Fitting a nanobody to an HTH cro/C1-type domain

How does a binder grip a small nonpolar patch surrounded by charges of both signs? Covering the patch also strips water from its charged neighbors, which then need suitable partners. That is the problem a nanobody (VHH) faces on this target, an HTH cro/C1-type domain-containing protein.

Target sequence: MAMKNSIRVQRAIKNITQAELASLVNVSRQTINTMESGKYIPSTVLSLKIAAIFGVSVEQVFELEEGD

Starting nanobody: QVQLVESGGGLVQPGGSLRLSCAASGFTSEEFSRTDLGWFRQAPGQGLEAVAAILSSGRYTYYADSVKGRFTISRDNSKNTLYLQMNSLRAEDTAVYYCAADNPSGGSFEEDDYYWGQGTLVTVSS

The predicted pose of the binder on its target:
Amino acid sequence: MAMKNSIRVQRAIKNITQAELASLVNVSRQTINTMESGKYIPSTVLSLKIAAIFGVSVEQVFELEEGD
Amino acid sequence: QVQLVESGGGLVQPGGSLRLSCAASGFTSEEFSRTDLGWFRQAPGQGLEAVAAILSSGRYTYYADSVKGRFTISRDNSKNTLYLQMNSLRAEDTAVYYCAADNPSGGSFEEDDYYWGQGTLVTVSS
Repeated sequence: MAMKNSIRVQRAIKNITQAELASLVNVSRQTINTMESGKYIPSTVLSLKIAAIFGVSVEQVFELEEGD
Repeated sequence: QVQLVESGGGLVQPGGSLRLSCAASGFTSEEFSRTDLGWFRQAPGQGLEAVAAILSSGRYTYYADSVKGRFTISRDNSKNTLYLQMNSLRAEDTAVYYCAADNPSGGSFEEDDYYWGQGTLVTVSS
């Protein structure tokens, strides 16, 4: 498994779509989608931007798993 | 297949308390422990509102502003169960409450971000 993420939960809390999040951090919607499914591991900069959009720490969005 | 079943809804007076439970089946224990969980509600004629969420580790919880300080989300990974303790209930808390579990394949080809339960009705009325 790729790094665990809680992006779907955070989007639900903020009531924003994949497309809205993608626009806010200047990536494609497909990049957000592949990130949510675990197929894409974001850069440190992108991870920090995503956490900032949600108003939480990066550790509240992304978590290391066994084998990372 | 994943199934979520809510229980604990009912009629309660303002100021009262209820505890909702959500039993999950179709998860292995490892799968459940890695799954983010939440409660949503829908009042008559309203859209779906996220009420509370709890991440897989149980360390991070989130609440809608309207319920902060009154509701507590928790999980018991040994029982594959999610809870919502609702205190100081108000008429505006009347809604069908839904348990939700993060769907890892959601948003890939089909827009289905969560597995959903059938809902349990909470009515707060004097």

Numbering runs sequentially along each chain and follows no antibody convention. All structures and binding effects here are computed, not measured, and may be mistaken.

At the start, the binder covers the target's nonpolar V9, A12 and I13 and forms salt bridges with its K4, R8, R11 and E65. Each candidate is compared with the parent, the best design so far, and only a candidate that improves on the parent passes on its substitutions.

Q: Binder D36, in CDR1, forms a salt bridge with target K4, hydrogen-bonds to S6 and rests against V9. What does D36P do?

A: The candidate is predicted to bind worse, and its position on the target is uncertain. Proline offers neither the charge nor the side-chain hydrogen bond, and it may also strain the backbone.

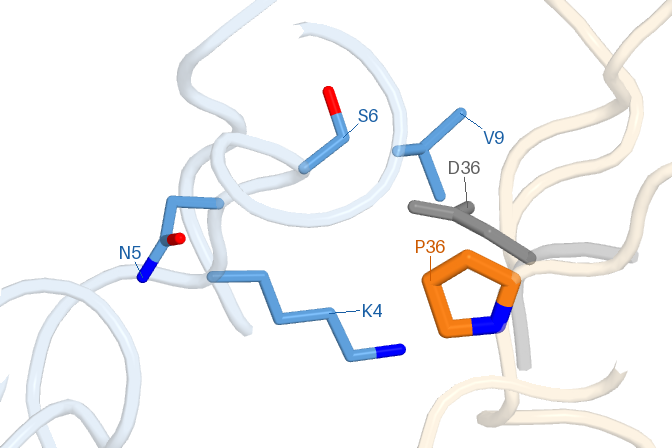
D36P is shown near target K4, S6 and V9, with the old side chain gray, the new one orange and target residues blue. Each close-up shows one of several predicted models, with close polar atoms joined by dashes; the discussion ignores those that don't recur across predictions.

Q: Binder Y60, in CDR2, lies against target Q60, while binder D102, in CDR3, pairs with target R8. What happens with Y60F and D102R together?

A: Predicted affinity falls, and no reliable arrangement of the complex emerges. Facing one arginine with another is a plausible cause, but that cannot be separated from the loss of the tyrosine hydroxyl.

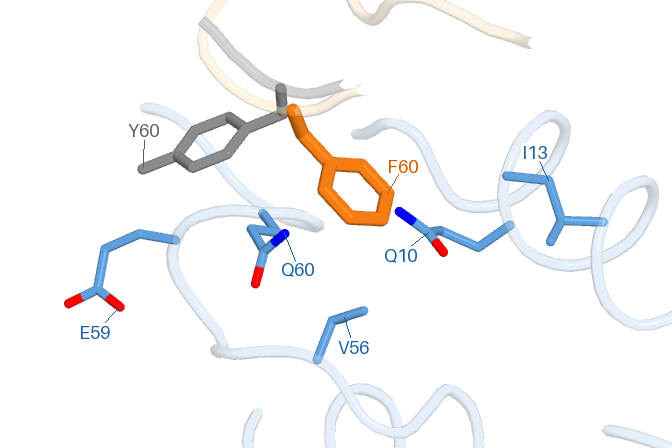
Y60F is laid onto the parent's pose, near target E59 and Q60.

Q: Binder S108, in CDR3, only grazes target N33. Does S108G matter?

A: It gives a better predicted binder, which becomes the parent. The glycine brushes target R11, Q18 and N33, while binder G106 loses a backbone hydrogen bond to target R8. These contacts do not explain the gain.

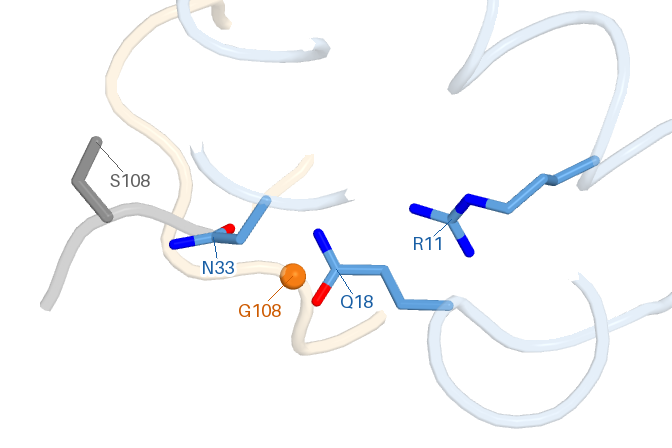
S108G appears near target R11, Q18 and N33, with the old binder laid onto the new pose.

Q: Binder G108 makes only light contact with target R11, Q18 and N33. How does G108D fare?

A: It is predicted to bind worse, even though the aspartate meets target R29 in a salt bridge. An exposed ion pair may not repay the cost of shedding water and constraining the loop.

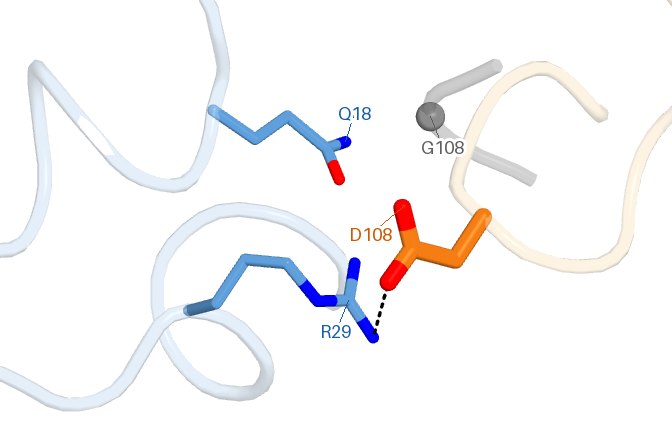
G108D appears near target Q18 and R29, with the old binder laid onto the new pose.

Q: Binder S57, in CDR2, just reaches target E63. What comes of the much larger side chain in S57Y?

A: Predicted affinity rises, and the substitution is kept. The tyrosine itself still hardly meets E63, but binder S56 gains a hydrogen bond to that glutamate and binder R59 a salt bridge, while binder A50 settles against target I13. The benefit may come indirectly, through how the loop sits.

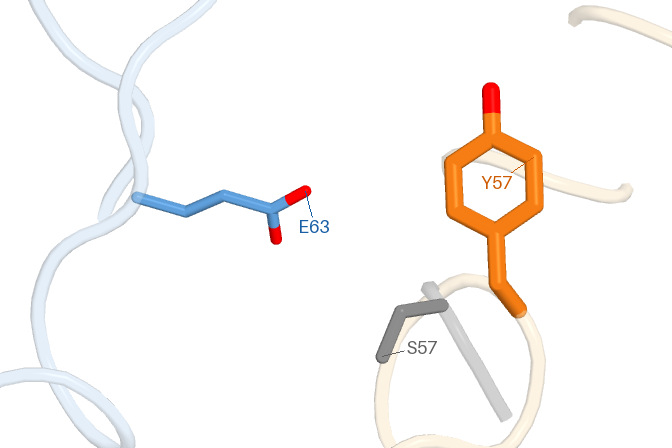
S57Y is shown beside target E63.

Q: Binder L55, in CDR2, sits against target S6 and V9. What follows from L55G?

A: The result is a far poorer predicted binder that cannot be placed with confidence. Removing the leucine probably leaves a gap over the nonpolar patch and loosens the loop.

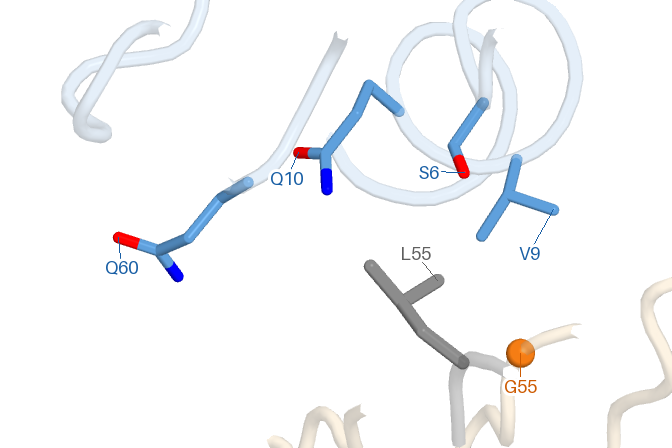
L55G is shown with target S6, V9, Q10 and Q60.

Q: Binder R59, in CDR2, has a salt bridge to target E63. What about R59L?

A: Predicted affinity falls steeply. The leucine makes no consistent contact with the target, which suggests that this spot favors a long, positive side chain able to reach the glutamate.

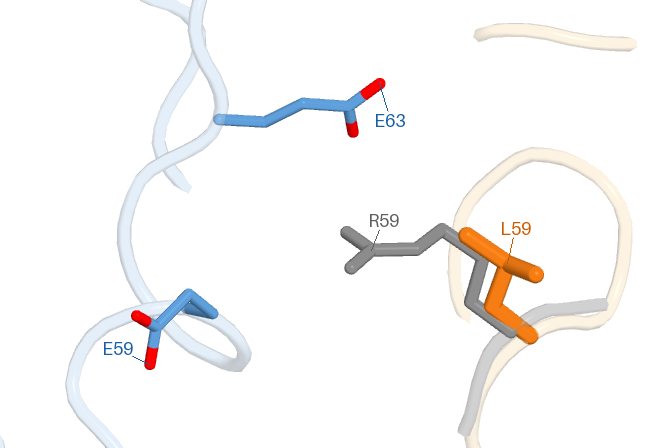
R59L is shown near target E59 and E63.

Q: Binder Y57 only skims target E63. How does Y57W, one aromatic for another, compare?

A: It is predicted to bind far worse, with no dependable model of the complex. The bulkier indole may not fit the loop conformation that tyrosine allows, and it lacks the hydroxyl.

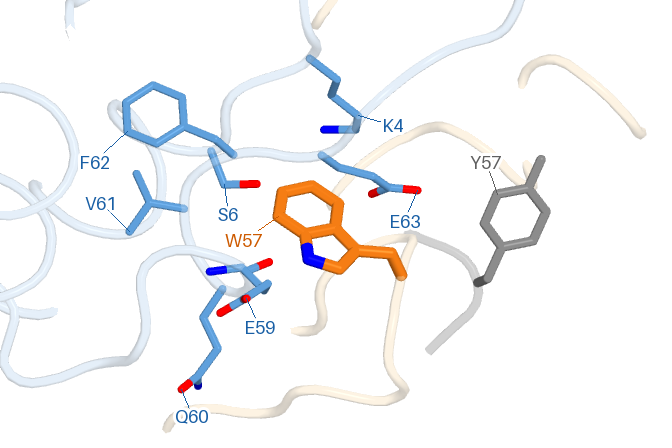
Y57W is laid onto the parent's pose, near target K4, S6 and E63.

Q: Binder Y114, in CDR3, leans on target R8 and hydrogen-bonds to its backbone. What does Y114L do?

A: The candidate is predicted to bind better and takes over as parent. The leucine lies against target V9, a nonpolar match that may explain the gain. Other contacts shift too. Binder R34 pairs with target E65, and binder D36 and D102 press on target S6 and R8, respectively. Meanwhile, binder L55 lets go of target V9, and binder Y62 of target Q10.

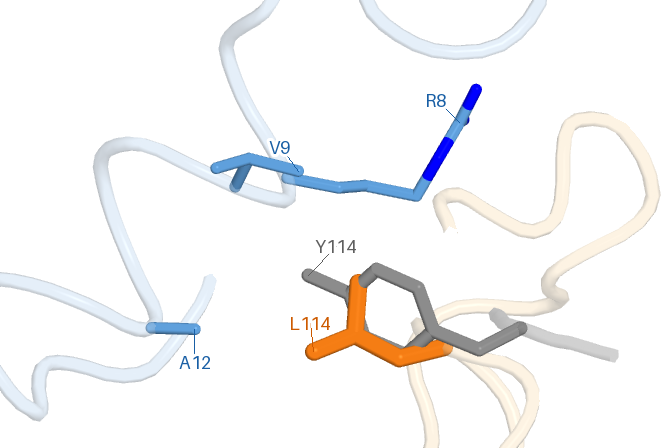
Y114L is shown with target R8, V9 and A12.

Q: Binder A53, in CDR2, touches target I13. What is the effect of A53I?

A: Predicted affinity falls sharply, and the binding geometry is left unresolved. A branched side chain probably needs more room than the alanine's niche provides.

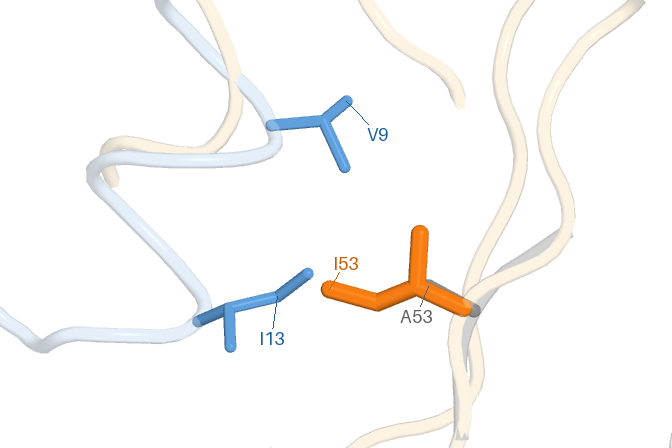
A53I is laid onto the parent's pose, beside target V9 and I13.

Q: Binder S56, in CDR2, contacts target K4 and hydrogen-bonds to E63, while binder F109, in CDR3, has no lasting contact with the target. What do S56G and F109K do together?

A: They make a far better predicted binder, and both are carried forward. The glycine only brushes K4 and E63, and the lysine finds no regular partner. Binder Y57 now lies against target K4 and E65 and hydrogen-bonds to the latter, while binder R59 eases away from target E63. Glycine may let the neighboring tyrosine settle, and lysine may suit a position facing water, but neither can be credited alone.

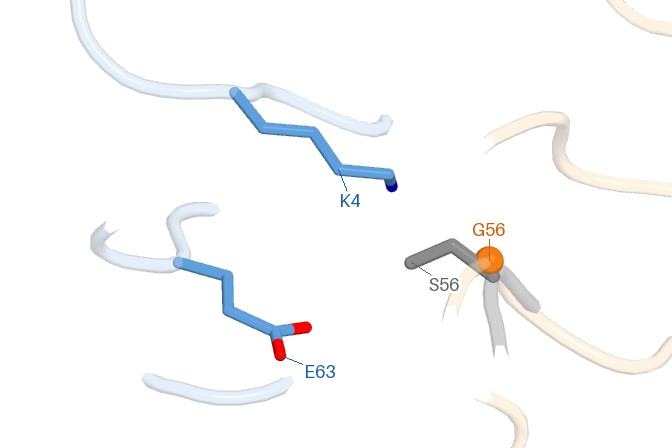
S56G is shown near target K4 and E63.

Q: Binder R59 now only grazes target E63. Where does R59K lead?

A: Predicted affinity is about unchanged, so the parent stays. The lysine forms a salt bridge with E63. Given the leucine result, positive charge seems to matter more than which residue supplies it.

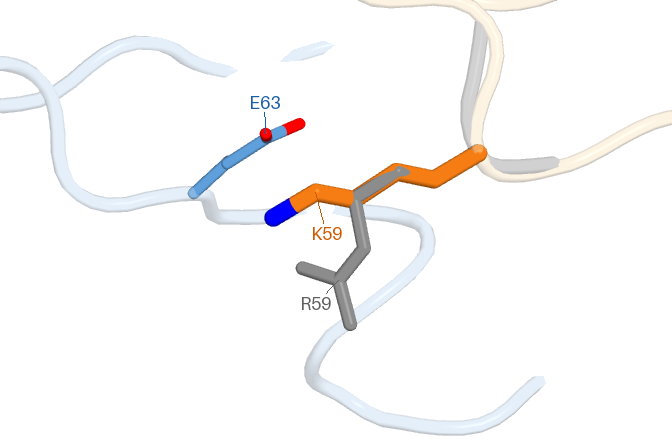
R59K is shown beside target E63.

Q: In this parent, binder A53 lightly touches target V9 and I13. How does A53L fare?

A: It is predicted to bind worse. The leucine does nestle against both residues, but binder D36 loses its packing against target S6. As with isoleucine, the added bulk probably disturbs the surrounding fit.

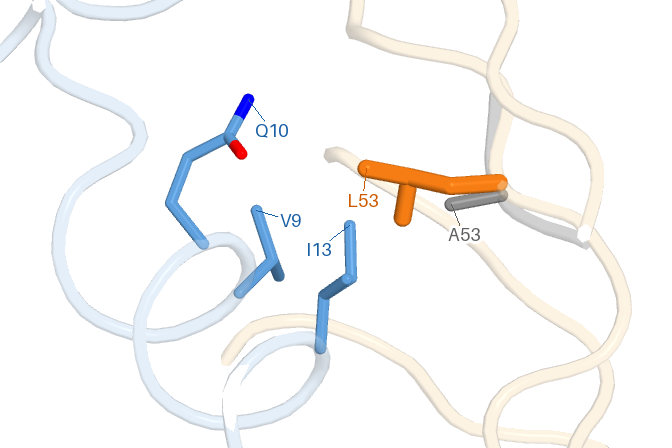
A53L is shown with target V9, Q10 and I13.

Q: Binder D36 pairs with target K4, hydrogen-bonds to S6 and contacts V9. What happens when D36R reverses its charge?

A: This is a much poorer predicted binder. The arginine keeps the S6 and V9 contacts and bridges to target E63, but the pairing with K4 is gone, and binder Y57 also loses its hold on that lysine. Together with the proline result, this suggests that K4 needs an acidic partner here.

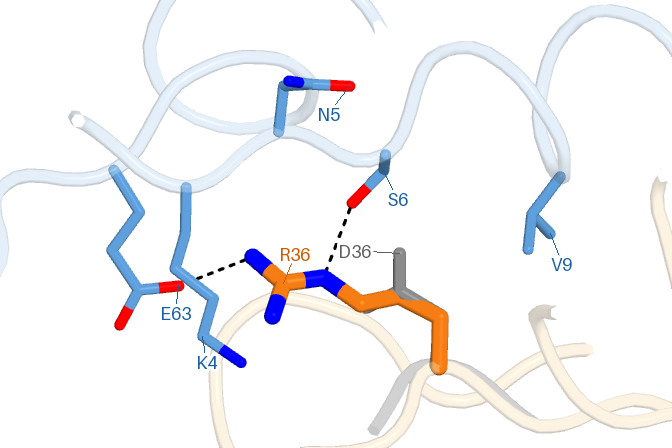
D36R is shown with target K4, S6, V9 and E63.

Q: Binder Y60 lies across target E59 and Q60. What does Y60G change?

A: Predicted affinity falls. The glycine scarcely reaches Q60, and binder R59 gains contacts with target S6 and E63 while coming close to the like charge of target K4. Losing the ring's broad surface is the likely cost, perhaps with some repulsion added.

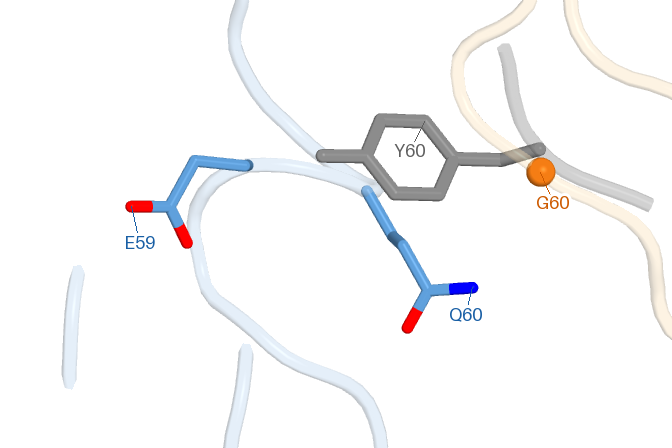
Y60G is shown near target E59 and Q60.

Q: Binder G108 skims target Q18, R29 and N33. What if G108S restores the starting serine?

A: The candidate is predicted to bind about as well as the parent, which keeps its glycine. Serine makes the same faint contacts, so glycine's earlier advantage apparently depends on the rest of the binder.

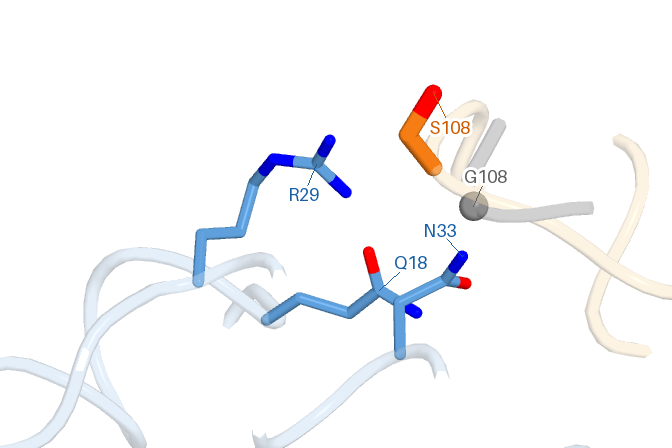
G108S is shown with target Q18, R29 and N33.

Q: What results when Y60Q puts an amide where the binder's ring meets target E59 and Q60?

A: It yields a poorer predicted binder. The glutamine hydrogen-bonds to the backbone of both residues and rests on target Q60, but those bonds seem not to make up for the ring's packing.

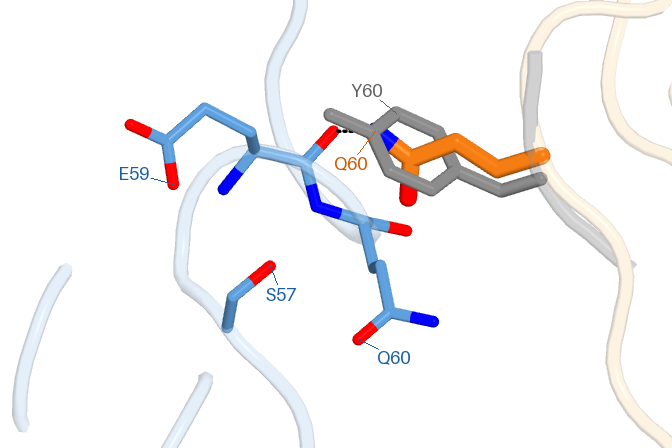
Y60Q is shown near target S57, E59 and Q60.

Q: How does Y60N, a shorter amide, compare with the binder's tyrosine over target E59 and Q60?

A: It is predicted to bind worse. The asparagine contacts only Q60, again suggesting that the position benefits from a side chain broad enough to cover both residues.

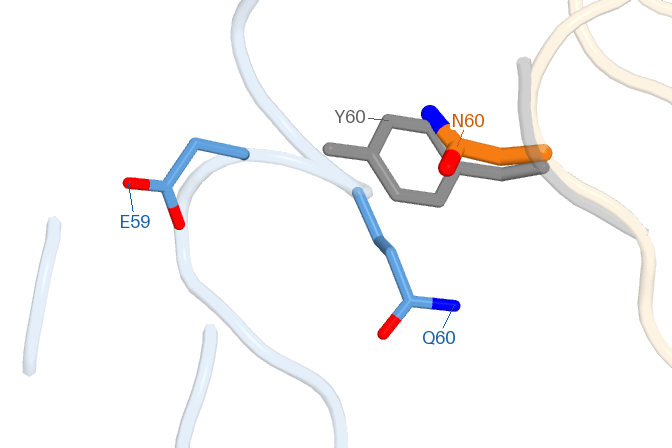
Y60N is shown beside target E59 and Q60.

The best design overall carries S56G, S57Y, S108G, F109K and Y114L, and it is predicted to bind far better than the start, with a confidently modelled interface.

Its sequence: QVQLVESGGGLVQPGGSLRLSCAASGFTSEEFSRTDLGWFRQAPGQGLEAVAAILGYGRYTYYADSVKGRFTISRDNSKNTLYLQMNSLRAEDTAVYYCAADNPSGGGKEEDDLYWGQGTLVTVSS

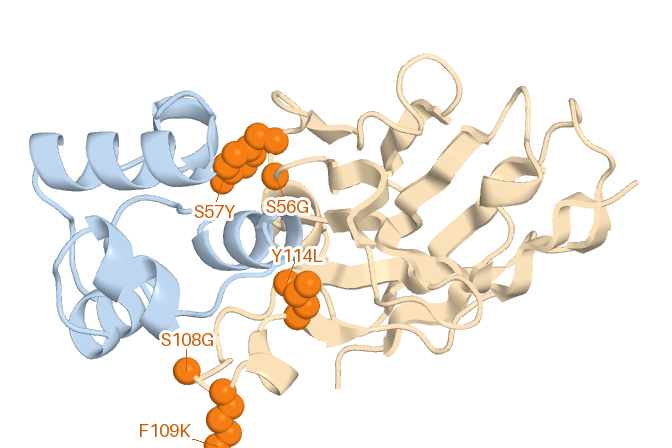
The whole final complex is shown with the target pale blue, the binder pale orange and side chains that differ from the start as orange spheres.

What, then, does this target want? Over its nonpolar patch, the predictions favor binder F40 against target A12, and binder A50 and Y62 against target I13. Nearby on the binder, they favor leucine at 55, leucine over tyrosine at 114, and a small alanine at 53.

Around the patch, they favor complementary charges: binder D36, D102 and D113 facing target K4, R8 and R11, respectively, binder R34 facing target E65, and arginine or lysine at binder position 59, near target E63. Tyrosine is preferred at binder position 57, against target K4 and E65, and at binder position 60, across target E59 and Q60. Binder G56 and K109 are supported only as a pair.

The predictions argue against giving the binder proline or arginine at 36, bulk at 53, glycine at 55, tryptophan at 57, leucine at 59, glycine or an amide at 60, or aspartate at 108. A new salt bridge or hydrogen bond is not enough to raise predicted affinity, so weigh each against the fit it may disturb.